# Mutating an antibody Fv against a deazaflavin-dependent oxidoreductase

The target is a nitroreductase family deazaflavin-dependent oxidoreductase from Anaerolineae.

Target (residues unprefixed): MEDRSEIPFLYLTTTGWKSGQPHQIEIWFTALEDCFYIIAERGEKTHWVQNVRRQPAITFRVGEQMFKGTARMVEAEQEPQLHRQIQALSEAKYGWGDGLVVELKPKQKV

Starting Fv (heavy chain H: and light chain L:, each numbered sequentially): VH: EVQLQESGPSLVKPSQTLSLTCSVTGDSVTSGMWNWIRKFPGNKLEYMGYIMYLGYTSYSPSLKSRISITRDTSKNQHYLQLNSVTSEDTATYYCASGIGKYRRAMRYWGQGTTLTVSS VL: DIVMTQSHKFMSTSVGHRVSITCKASQDVSEYLAWYQQKPGQSPKLLIYWEDERATGVPDRFTGSGSGTDFTLTISNVQSEDLADYFCQQVSNQDKTFGGGTKLEIK

This is the structural model for those sequences.
């Protein structure tokens, strides 16, 4: 694979559901149309998933661009095509795509 | 099963460049995270950096000015280069990898190679 | 900069006993915490990833726990072959910082 300057990480900031404090994580991501997608390896057990369910308003950074936006779960039963598509994109990009799919919809560049 | 093996010189003189090779079997060097770690006399581990898919690299801040990690996908190898070495760079050097569910951690380790920096 | 502190450099125990090794992160690393075992003369071996998940082949007497900043590796029913150095590592960001290590001695 040739060396390329493709950005491999997204930095997500959520509000801790117990502490109320900001929590930042570094995570693999894919993009489709106007949204970004991340996958929670541990599904509902994942700490930041619990934070997002309490407070879906989030900020995130891709490269040098910051965004304010909202997070939502992409449920396989309700959106089977999108769910499969995102897992396939992640599998192609990183060799892994199994887990709970979360959509990050940007609302405002910061 | 993924297997890694370090190779290179066991002795380097001060101010020279340390160069090590990690040979990988059982998976492609383009699919995962390929790390370098060193263990100093006194049993302290130091994370040095990695190369991952698409050739993206990241280096420890303390080494950033001297370190380079590269790869050759046709040979399924990745390489560590550390410039301007001193006796403080004497250590056992490991390559290690994480793939799939282990991608953030170091699931597979080479045997390590001890490199001494001495006149 | 995330600092990982293992406050006990040495611990001693006996076969059949239970020991807990602690690791503290200077900031929240979420569940992105790994534990490694390094026996004398060997390379490190991954025991635990994601704070509490055992790597394939690791005996169930090794358990991980914690949340955010305070983490524990517990070894129940200690065996003589558990003589090793134990390291924590945060893998929440690219620095992937190791703790200073804890040497477990078996009487």
């Amino acid at each position: 694979m040739e060396d390329r300057s493709e950005i491999p990480f997204l930095y997500l900031t959520t509000t801790g559901w117990k502490s109320g404090q900001p929590h930042q994580i570094e995570i693999w991501f894919t993009a489709l149309e106007d949204c970004f997608y991340i996958i929670a390896e541990r599904g509902e057990k994942t700490h930041w998933v619990q934070n997002v369910r309490r407070q879906p308003a989030i900020t995130f950074r891709v490269g040098e661009q910051m965004f304010k936006g909202t997070a939502r779960m992409v449920e396989a039963e309700q959106e089977p095509q999108l769910h499969r598509q995102i897992q396939a994109l992640s599998e192609a990009k990183y060799g892994w795509g199994d887990g709970l799919v979360v959509e990050l919809k940007p609302k405002q560049k910061v | 099963e993924v297997q890694l093996q370090e190779s290179g010189p066991s002795l380097v003189k001060p101010s020279q460049t340390l160069s090590l090779t990690c040979s990988v079997t059982g998976d492609s060097v383009t699919s995962g995270m390929w790390n370098w770690i060193r263990k100093f006399p006194g049993n302290k581990l130091e994370y040095m950096g990695y190369i991952m898919y698409l050739g993206y690299t990241s280096y420890s801040p303390s080494l950033k000015s001297r370190i380079s990690i590269t790869r050759d996908t046709s040979k399924n190898q990745h390489y560590l280069q550390l410039n301007s070495v001193t006796s403080e760079d004497t250590a056992t050097y490991y390559c290690a990898s994480g793939i799939g569910k282990y991608r953030r951690a170091m699931r597979y380790w080479g045997q390590g190679t001890t490199l001494t920096v001495s006149s | 900069d995330i600092v990982m502190t293992q406050s006990h450099k040495f611990m001693s125990t006996s076969v059949g006993h239970r020991v807990s090794i602690t690791c503290k992160a200077s900031q929240d690393v979420s569940e992105y915490l790994a534990w490694y075992q390094q026996k004398p003369g060997q390379s490190p071996k991954l025991l635990i990833y994601w704070e509490d998940e055992r790597a394939t082949g690791v005996p169930d007497r090794f358990t991980g726990s914690g949340s955010g900043t305070d983490f524990t590796l517990t070894i129940s029913n200690v065996q003589s072959e558990d003589l090793a150095d134990y390291f924590c590592q945060q893998v929440s960001n690219q620095d992937k910082t190791f703790g200073g290590g804890t040497k477990l001695e078996i009487k």

All structures and binding outcomes here come from computation, not measurement.

## L:S92N and L:Q94S

In the light chain's third binding loop, CDR-L3, L:Ser92 grazes Glu26, while L:Gln94 touches Phe9 and hydrogen-bonds to Tyr11 and Glu26. With both mutations in place, the target is predicted to be engaged better than by the starting design, and this candidate becomes the parent.

L:Asn92 hydrogen-bonds to the Gln24 backbone, and L:Ser94 retains bonds to Glu26 alone. Small polar side chains probably suit this strand's exposed bonding groups.

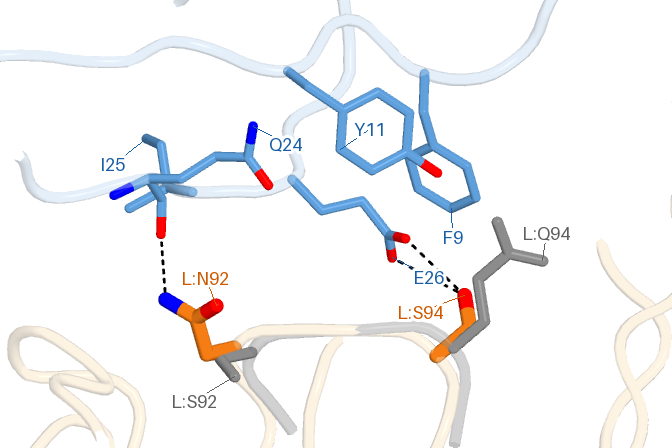
L:S92N and L:Q94S near Gln24 and Glu26, with old side chains gray, new ones orange and target residues blue. These views use one predicted model apiece and draw its polar contacts as dashes; the description keeps to bonds found in a majority of the models.

## H:Y56M and L:Y32D

H:Tyr56 in CDR-H2 rests against Pro8 and Phe9. L:Tyr32 in CDR-L1 contacts Ile25 and Trp48, hydrogen-bonding to the latter. Predicted binding deteriorates sharply relative to the parent.

H:Met56 trades Phe9 for Tyr94, L:Asp32 makes no lasting contact, and L:Asn92 loses its bond. A short, charged residue probably covers the nonpolar Ile25 and Trp48 poorly.

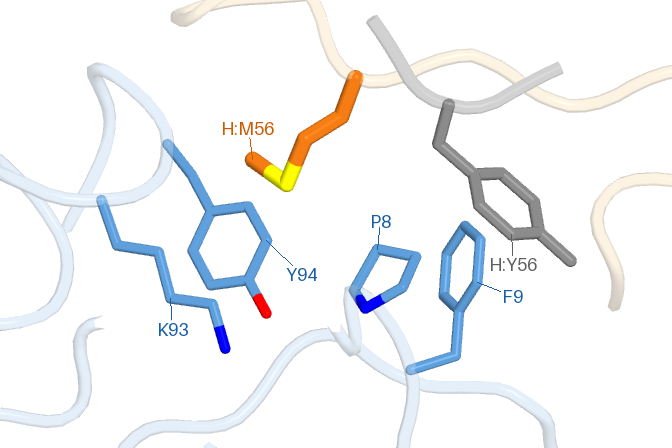
H:Y56M near Pro8, Phe9 and Tyr94.

## H:Y56F and L:Y32H

The same tyrosines, beside Pro8 and Ile25 respectively, now give way to other aromatic residues. In modelled binding, this candidate is essentially unchanged, and the parent stays.

H:Phe56 touches Glu6 and Pro8, while L:His32 keeps Ile25 but loses Trp48. A ring against Ile25 may be enough.

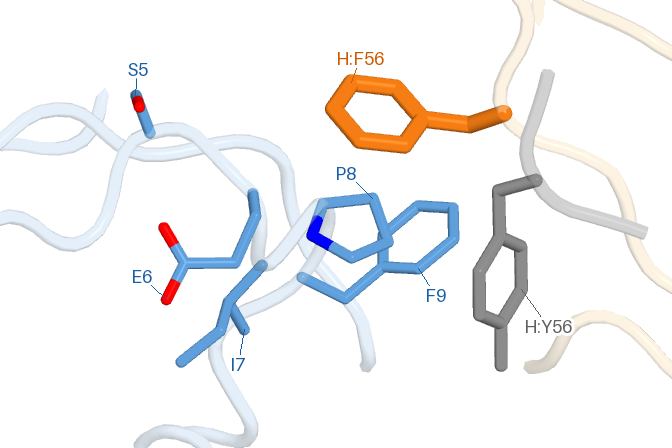
H:Y56F near Glu6, Pro8 and Phe9.

## H:R104K and L:N92D

H:Arg104 in CDR-H3 hydrogen-bonds to the Glu26 backbone, and L:Asn92 to that of Gln24. The candidate looks like a far worse binder than the parent in the prediction.

H:Lys104 preserves its bond, but L:Asp92 only skims the strand, and L:Tyr32 loses its bond to Trp48. Aspartate lacks asparagine's side-chain donor and brings negative charge near Glu26, a plausible cause, although the lysine may contribute.

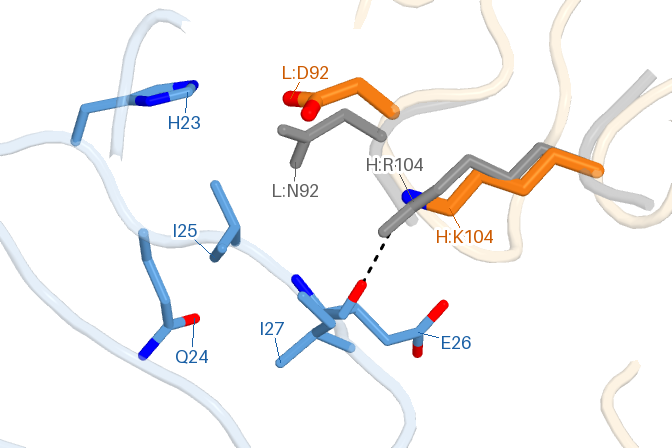
H:R104K and L:N92D near Gln24 and Glu26.

## H:L54Y and L:Y32R

H:Leu54 in CDR-H2 touches Glu6, while L:Tyr32 covers Ile25 and Trp48. With these mutations, the target is expected to be engaged less well than by the parent.

H:Tyr54 bonds to the backbones of Arg4 and Glu6. L:Arg32 keeps Ile25 and bonds to the Glu26 backbone, and salt bridges appear elsewhere. These gains leave the decline unexplained, though losing the ring at L:32 may matter.

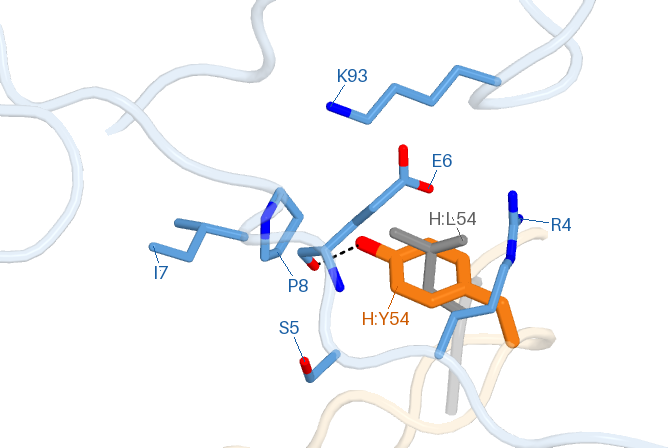
H:L54Y near Arg4 and Glu6.

## H:M52E and L:N93S

H:Met52 in CDR-H2 nestles among Pro8, Phe9, Trp28 and Tyr94, whereas L:Asn93 only brushes Glu26. Relative to the parent, computed binding deteriorates.

L:Ser93 remains marginal, and H:Glu52 retains just a faint contact with Pro8. Placing a carboxylate in this hydrophobic cluster is the likelier cost.

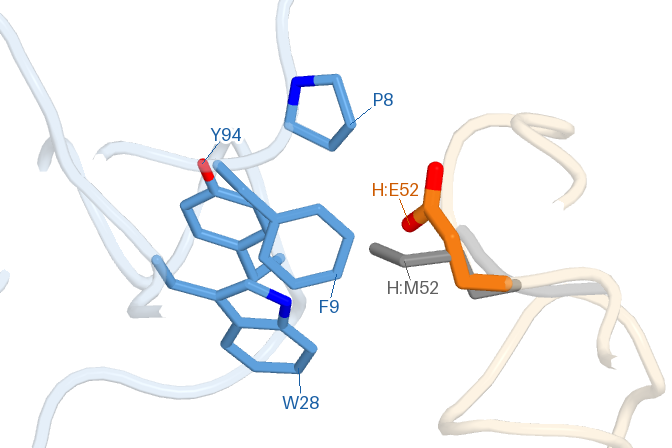
H:M52E near Pro8, Phe9, Trp28 and Tyr94.

## H:Y56S and L:D28L

H:Tyr56 lies against Pro8 and Phe9, and L:Asp28 in CDR-L1 hydrogen-bonds to His23. Predicted binding is about the same, so the parent is retained.

H:Ser56 hardly reaches Pro8, and L:Leu28 touches His23 without bonding. Neither original interaction seems essential, which points to L:Y32D as the main liability in its earlier pairing with H:Y56M.

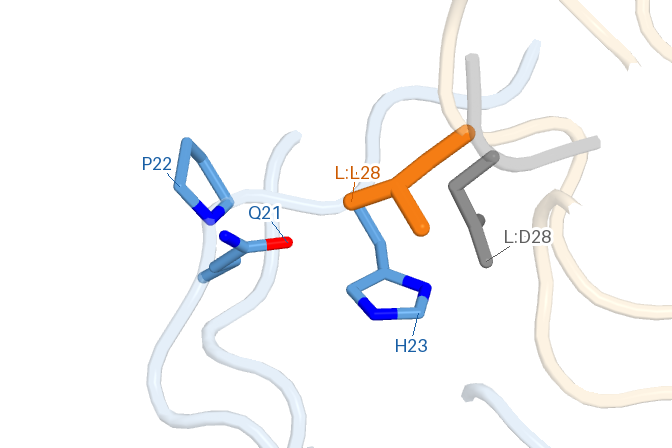
L:D28L near His23.

## H:M33Y and H:K101R

Neither H:Met33 in CDR-H1 nor H:Lys101 in CDR-H3 makes a persistent target contact. The modelled candidate looks like a better binder than the parent, and both mutations are carried forward.

H:Tyr33 meets Phe9 and Trp28 and hydrogen-bonds to the latter, while H:Tyr50 releases Phe9. H:Arg101 still makes no stable contact, so the new aromatic packing probably explains the gain, though it is not tested alone.

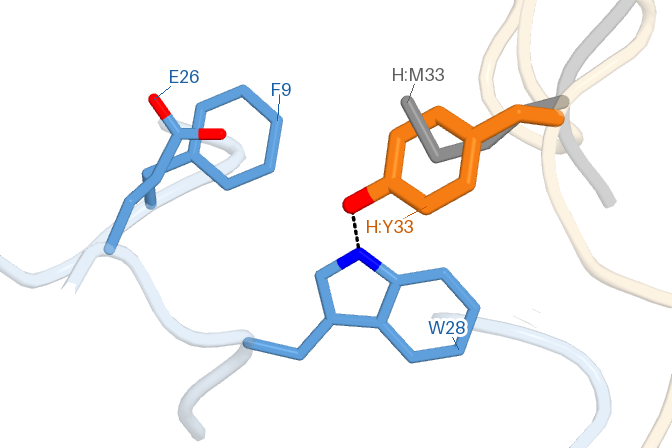
H:M33Y near Phe9 and Trp28.

## H:G100W and L:S30F

H:Gly100 in CDR-H3 grazes Trp96, and L:Ser30 in CDR-L1 grazes Ile25 and His47. With both enlarged, the target is predicted to be engaged worse than by the parent.

H:Trp100 contacts Trp28 and Trp96, and L:Phe30 reaches His23, Ile25, His47 and Trp48. However, H:Met52 loses Trp28 and Tyr94, and H:Tyr53 loses Gly95. The added bulk may displace existing packing.

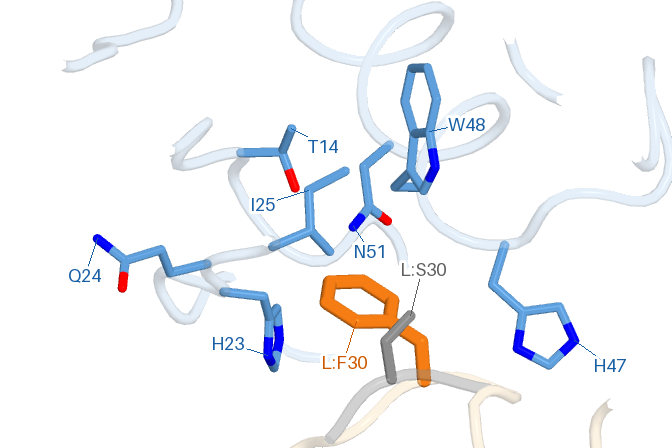
L:S30F near His23, Ile25, His47 and Trp48.

## H:Y53R and H:L54R

In CDR-H2, H:Tyr53 lies along Lys93, Tyr94 and Gly95, and H:Leu54 touches Lys93 and Tyr94. Computed binding stays about level with the parent, which is kept.

H:Arg53 hydrogen-bonds to the Ala92 backbone and retains Tyr94 and Gly95, while H:Arg54 touches only Lys93. Arginine can suit the free carbonyls at a helix end, but lost packing or charge near Lys93 may offset that.

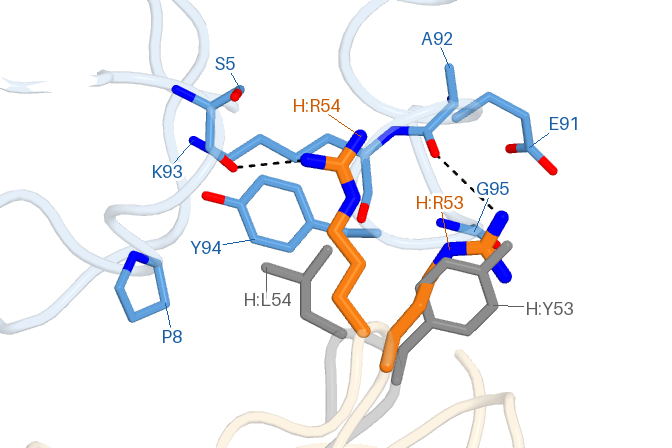
H:Y53R and H:L54R near Ala92, Lys93, Tyr94 and Gly95.

## L:E31F and L:E51T

L:Glu31 in CDR-L1 forms a salt bridge with Arg42, touches Thr46 and bonds to the His47 backbone. L:Glu51 in CDR-L2 skims His47. The candidate's predicted binding is severely impaired.

L:Phe31 touches Arg42 and Thr46 but cannot replace the polar interactions, and L:Thr51 has no regular partner. Removing acids beside this basic loop is the likely cost, particularly at L:31.

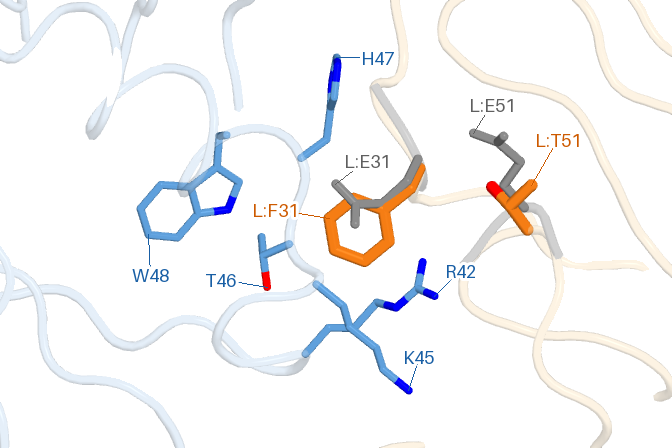
L:E31F and L:E51T near Arg42, Thr46 and His47.

## L:S30L and L:N92L

L:Ser30 lightly touches Ile25 and His47, while L:Asn92 bonds to the Gln24 backbone. In the model, this candidate looks like a worse binder than the parent.

L:Leu30 contacts His23 and His47. L:Leu92 loses the bond and settles against Ile25, which L:Tyr32 releases. The leucines may disturb the aromatic packing as well as costing a hydrogen bond.

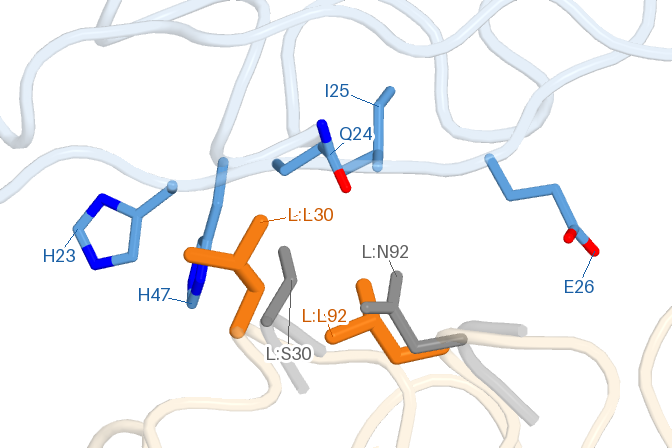
L:S30L and L:N92L near His23, Gln24, Ile25 and His47.

## H:Y53R and L:N93F

H:Tyr53 again starts against Lys93, Tyr94 and Gly95, and L:Asn93 is scarcely in contact with Glu26. With these mutations, the target is predicted to be engaged better, and the candidate becomes the parent.

H:Arg53 again bonds to the Ala92 backbone. L:Phe93 lies against Tyr11 and Glu26, while L:Asn92 gains contact with Ile25 and a bond to the Glu26 backbone. Since H:Y53R brought no net gain alongside H:L54R, the phenylalanine's coverage of Tyr11 may be the difference, although neither mutation is isolated.

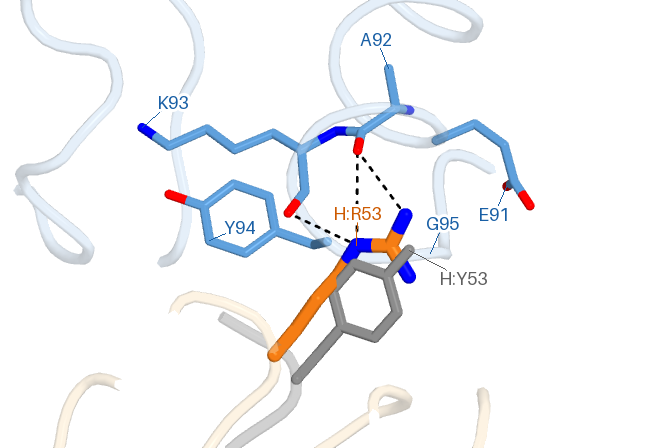
H:Y53R near Ala92, Tyr94 and Gly95.

## L:N92L and L:S94T

L:Asn92 bonds to the backbones of Gln24 and Glu26, and L:Ser94 also bonds to Glu26. Relative to the parent, expected binding deteriorates greatly.

All these bonds disappear. L:Leu92 touches Ile25, L:Thr94 touches Phe9, and L:Tyr32 loses its packing against Ile25 and Trp48. Every candidate replacing L:Asn92 fares worse, suggesting that its amide anchors the loop. Threonine's extra methyl may add to the disruption.

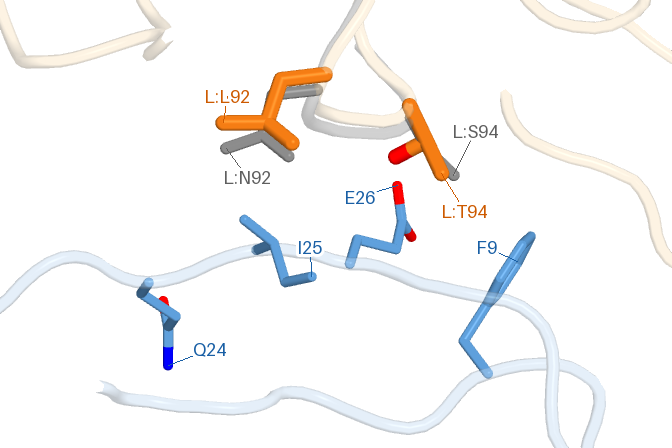
L:N92L and L:S94T near Phe9, Gln24, Ile25 and Glu26.

## H:L54S and L:Y32F

H:Leu54 now touches Pro8 and Lys93, while L:Tyr32 contacts Ile25 and hydrogen-bonds to Trp48. Modelled binding is roughly unchanged, and the parent stands.

H:Ser54 falls out of contact, and L:Phe32 covers Ile25 and Trp48 without the bond. As with histidine, the ring at L:32 appears to matter more than the hydroxyl.

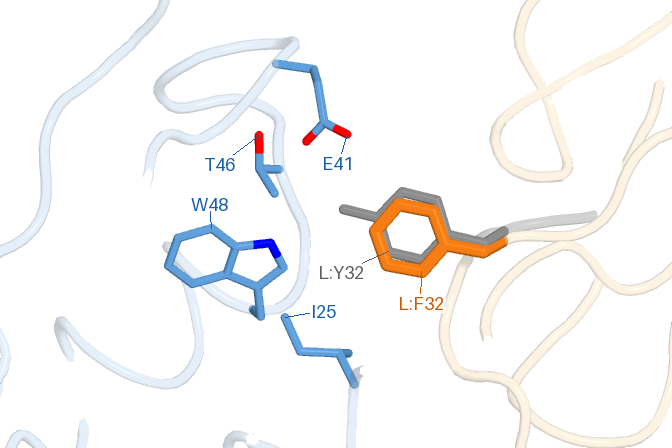
L:Y32F near Ile25 and Trp48.

## H:Y33F and H:L54K

H:Tyr33 contacts Phe9 and hydrogen-bonds to Trp28, while H:Leu54 sits by Pro8 and Lys93. The candidate is predicted to bind neither better nor worse than the parent, and is not adopted.

H:Phe33 keeps both aromatic partners without the bond, and H:Lys54 touches only Lys93. This hydroxyl, too, seems dispensable.

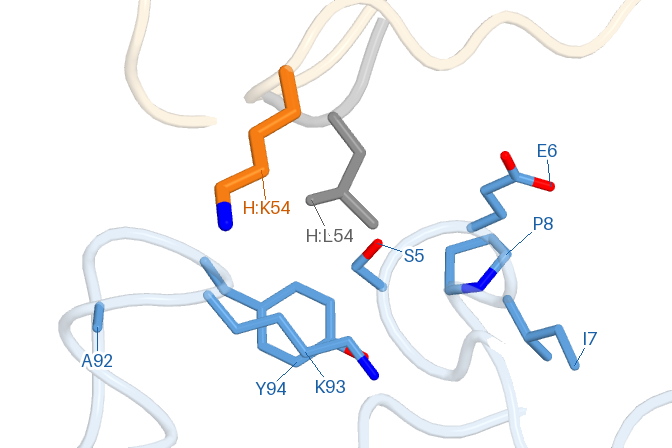
H:L54K near Pro8 and Lys93.

## The resulting design

The best design carries H:M33Y, H:Y53R, H:K101R, L:S92N, L:N93F and L:Q94S. It is predicted to bind far better than the starting Fv, with a confidently modelled interface.

Its sequence: VH: EVQLQESGPSLVKPSQTLSLTCSVTGDSVTSGYWNWIRKFPGNKLEYMGYIMRLGYTSYSPSLKSRISITRDTSKNQHYLQLNSVTSEDTATYYCASGIGRYRRAMRYWGQGTTLTVSS VL: DIVMTQSHKFMSTSVGHRVSITCKASQDVSEYLAWYQQKPGQSPKLLIYWEDERATGVPDRFTGSGSGTDFTLTISNVQSEDLADYFCQQVNFSDKTFGGGTKLEIK

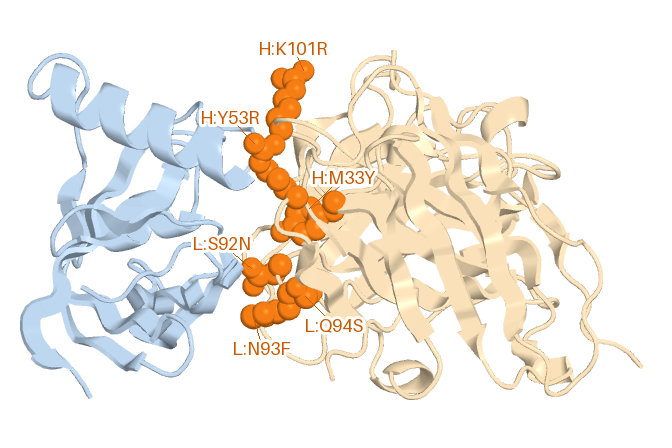
The whole complex, with the target pale blue, the binder pale orange and side chains that differ from the start as orange spheres.

## What this target wants

Along the Gln24–Glu26 strand, the predictions favor hydrogen bonding from asparagine at L:92 and serine at L:94, with phenylalanine at L:93 covering Tyr11. They also favor rings at L:32 against Ile25 and at H:33 against Phe9 and Trp28, with hydroxyls optional, and nonpolar methionine at H:52.

Beside Arg42, they favor an acid at L:31. The salt bridges from L:Asp52 to Arg42, L:Glu53 to Arg42 and Lys45, and H:Arg103 to Glu41 complete the modelled charge pairing but are untested. Arginine fits at H:53 and remains the safer choice at H:104, while H:54, H:56 and L:28 tolerate some variety.

The predictions discourage charged residues at H:52 and L:32, loss of the L:92 amide or the L:31 acid, and added bulk at L:30 or H:100. Because the mutations come in pairs, these assignments remain inferences, but extra contacts often fail to pay when existing ones are lost.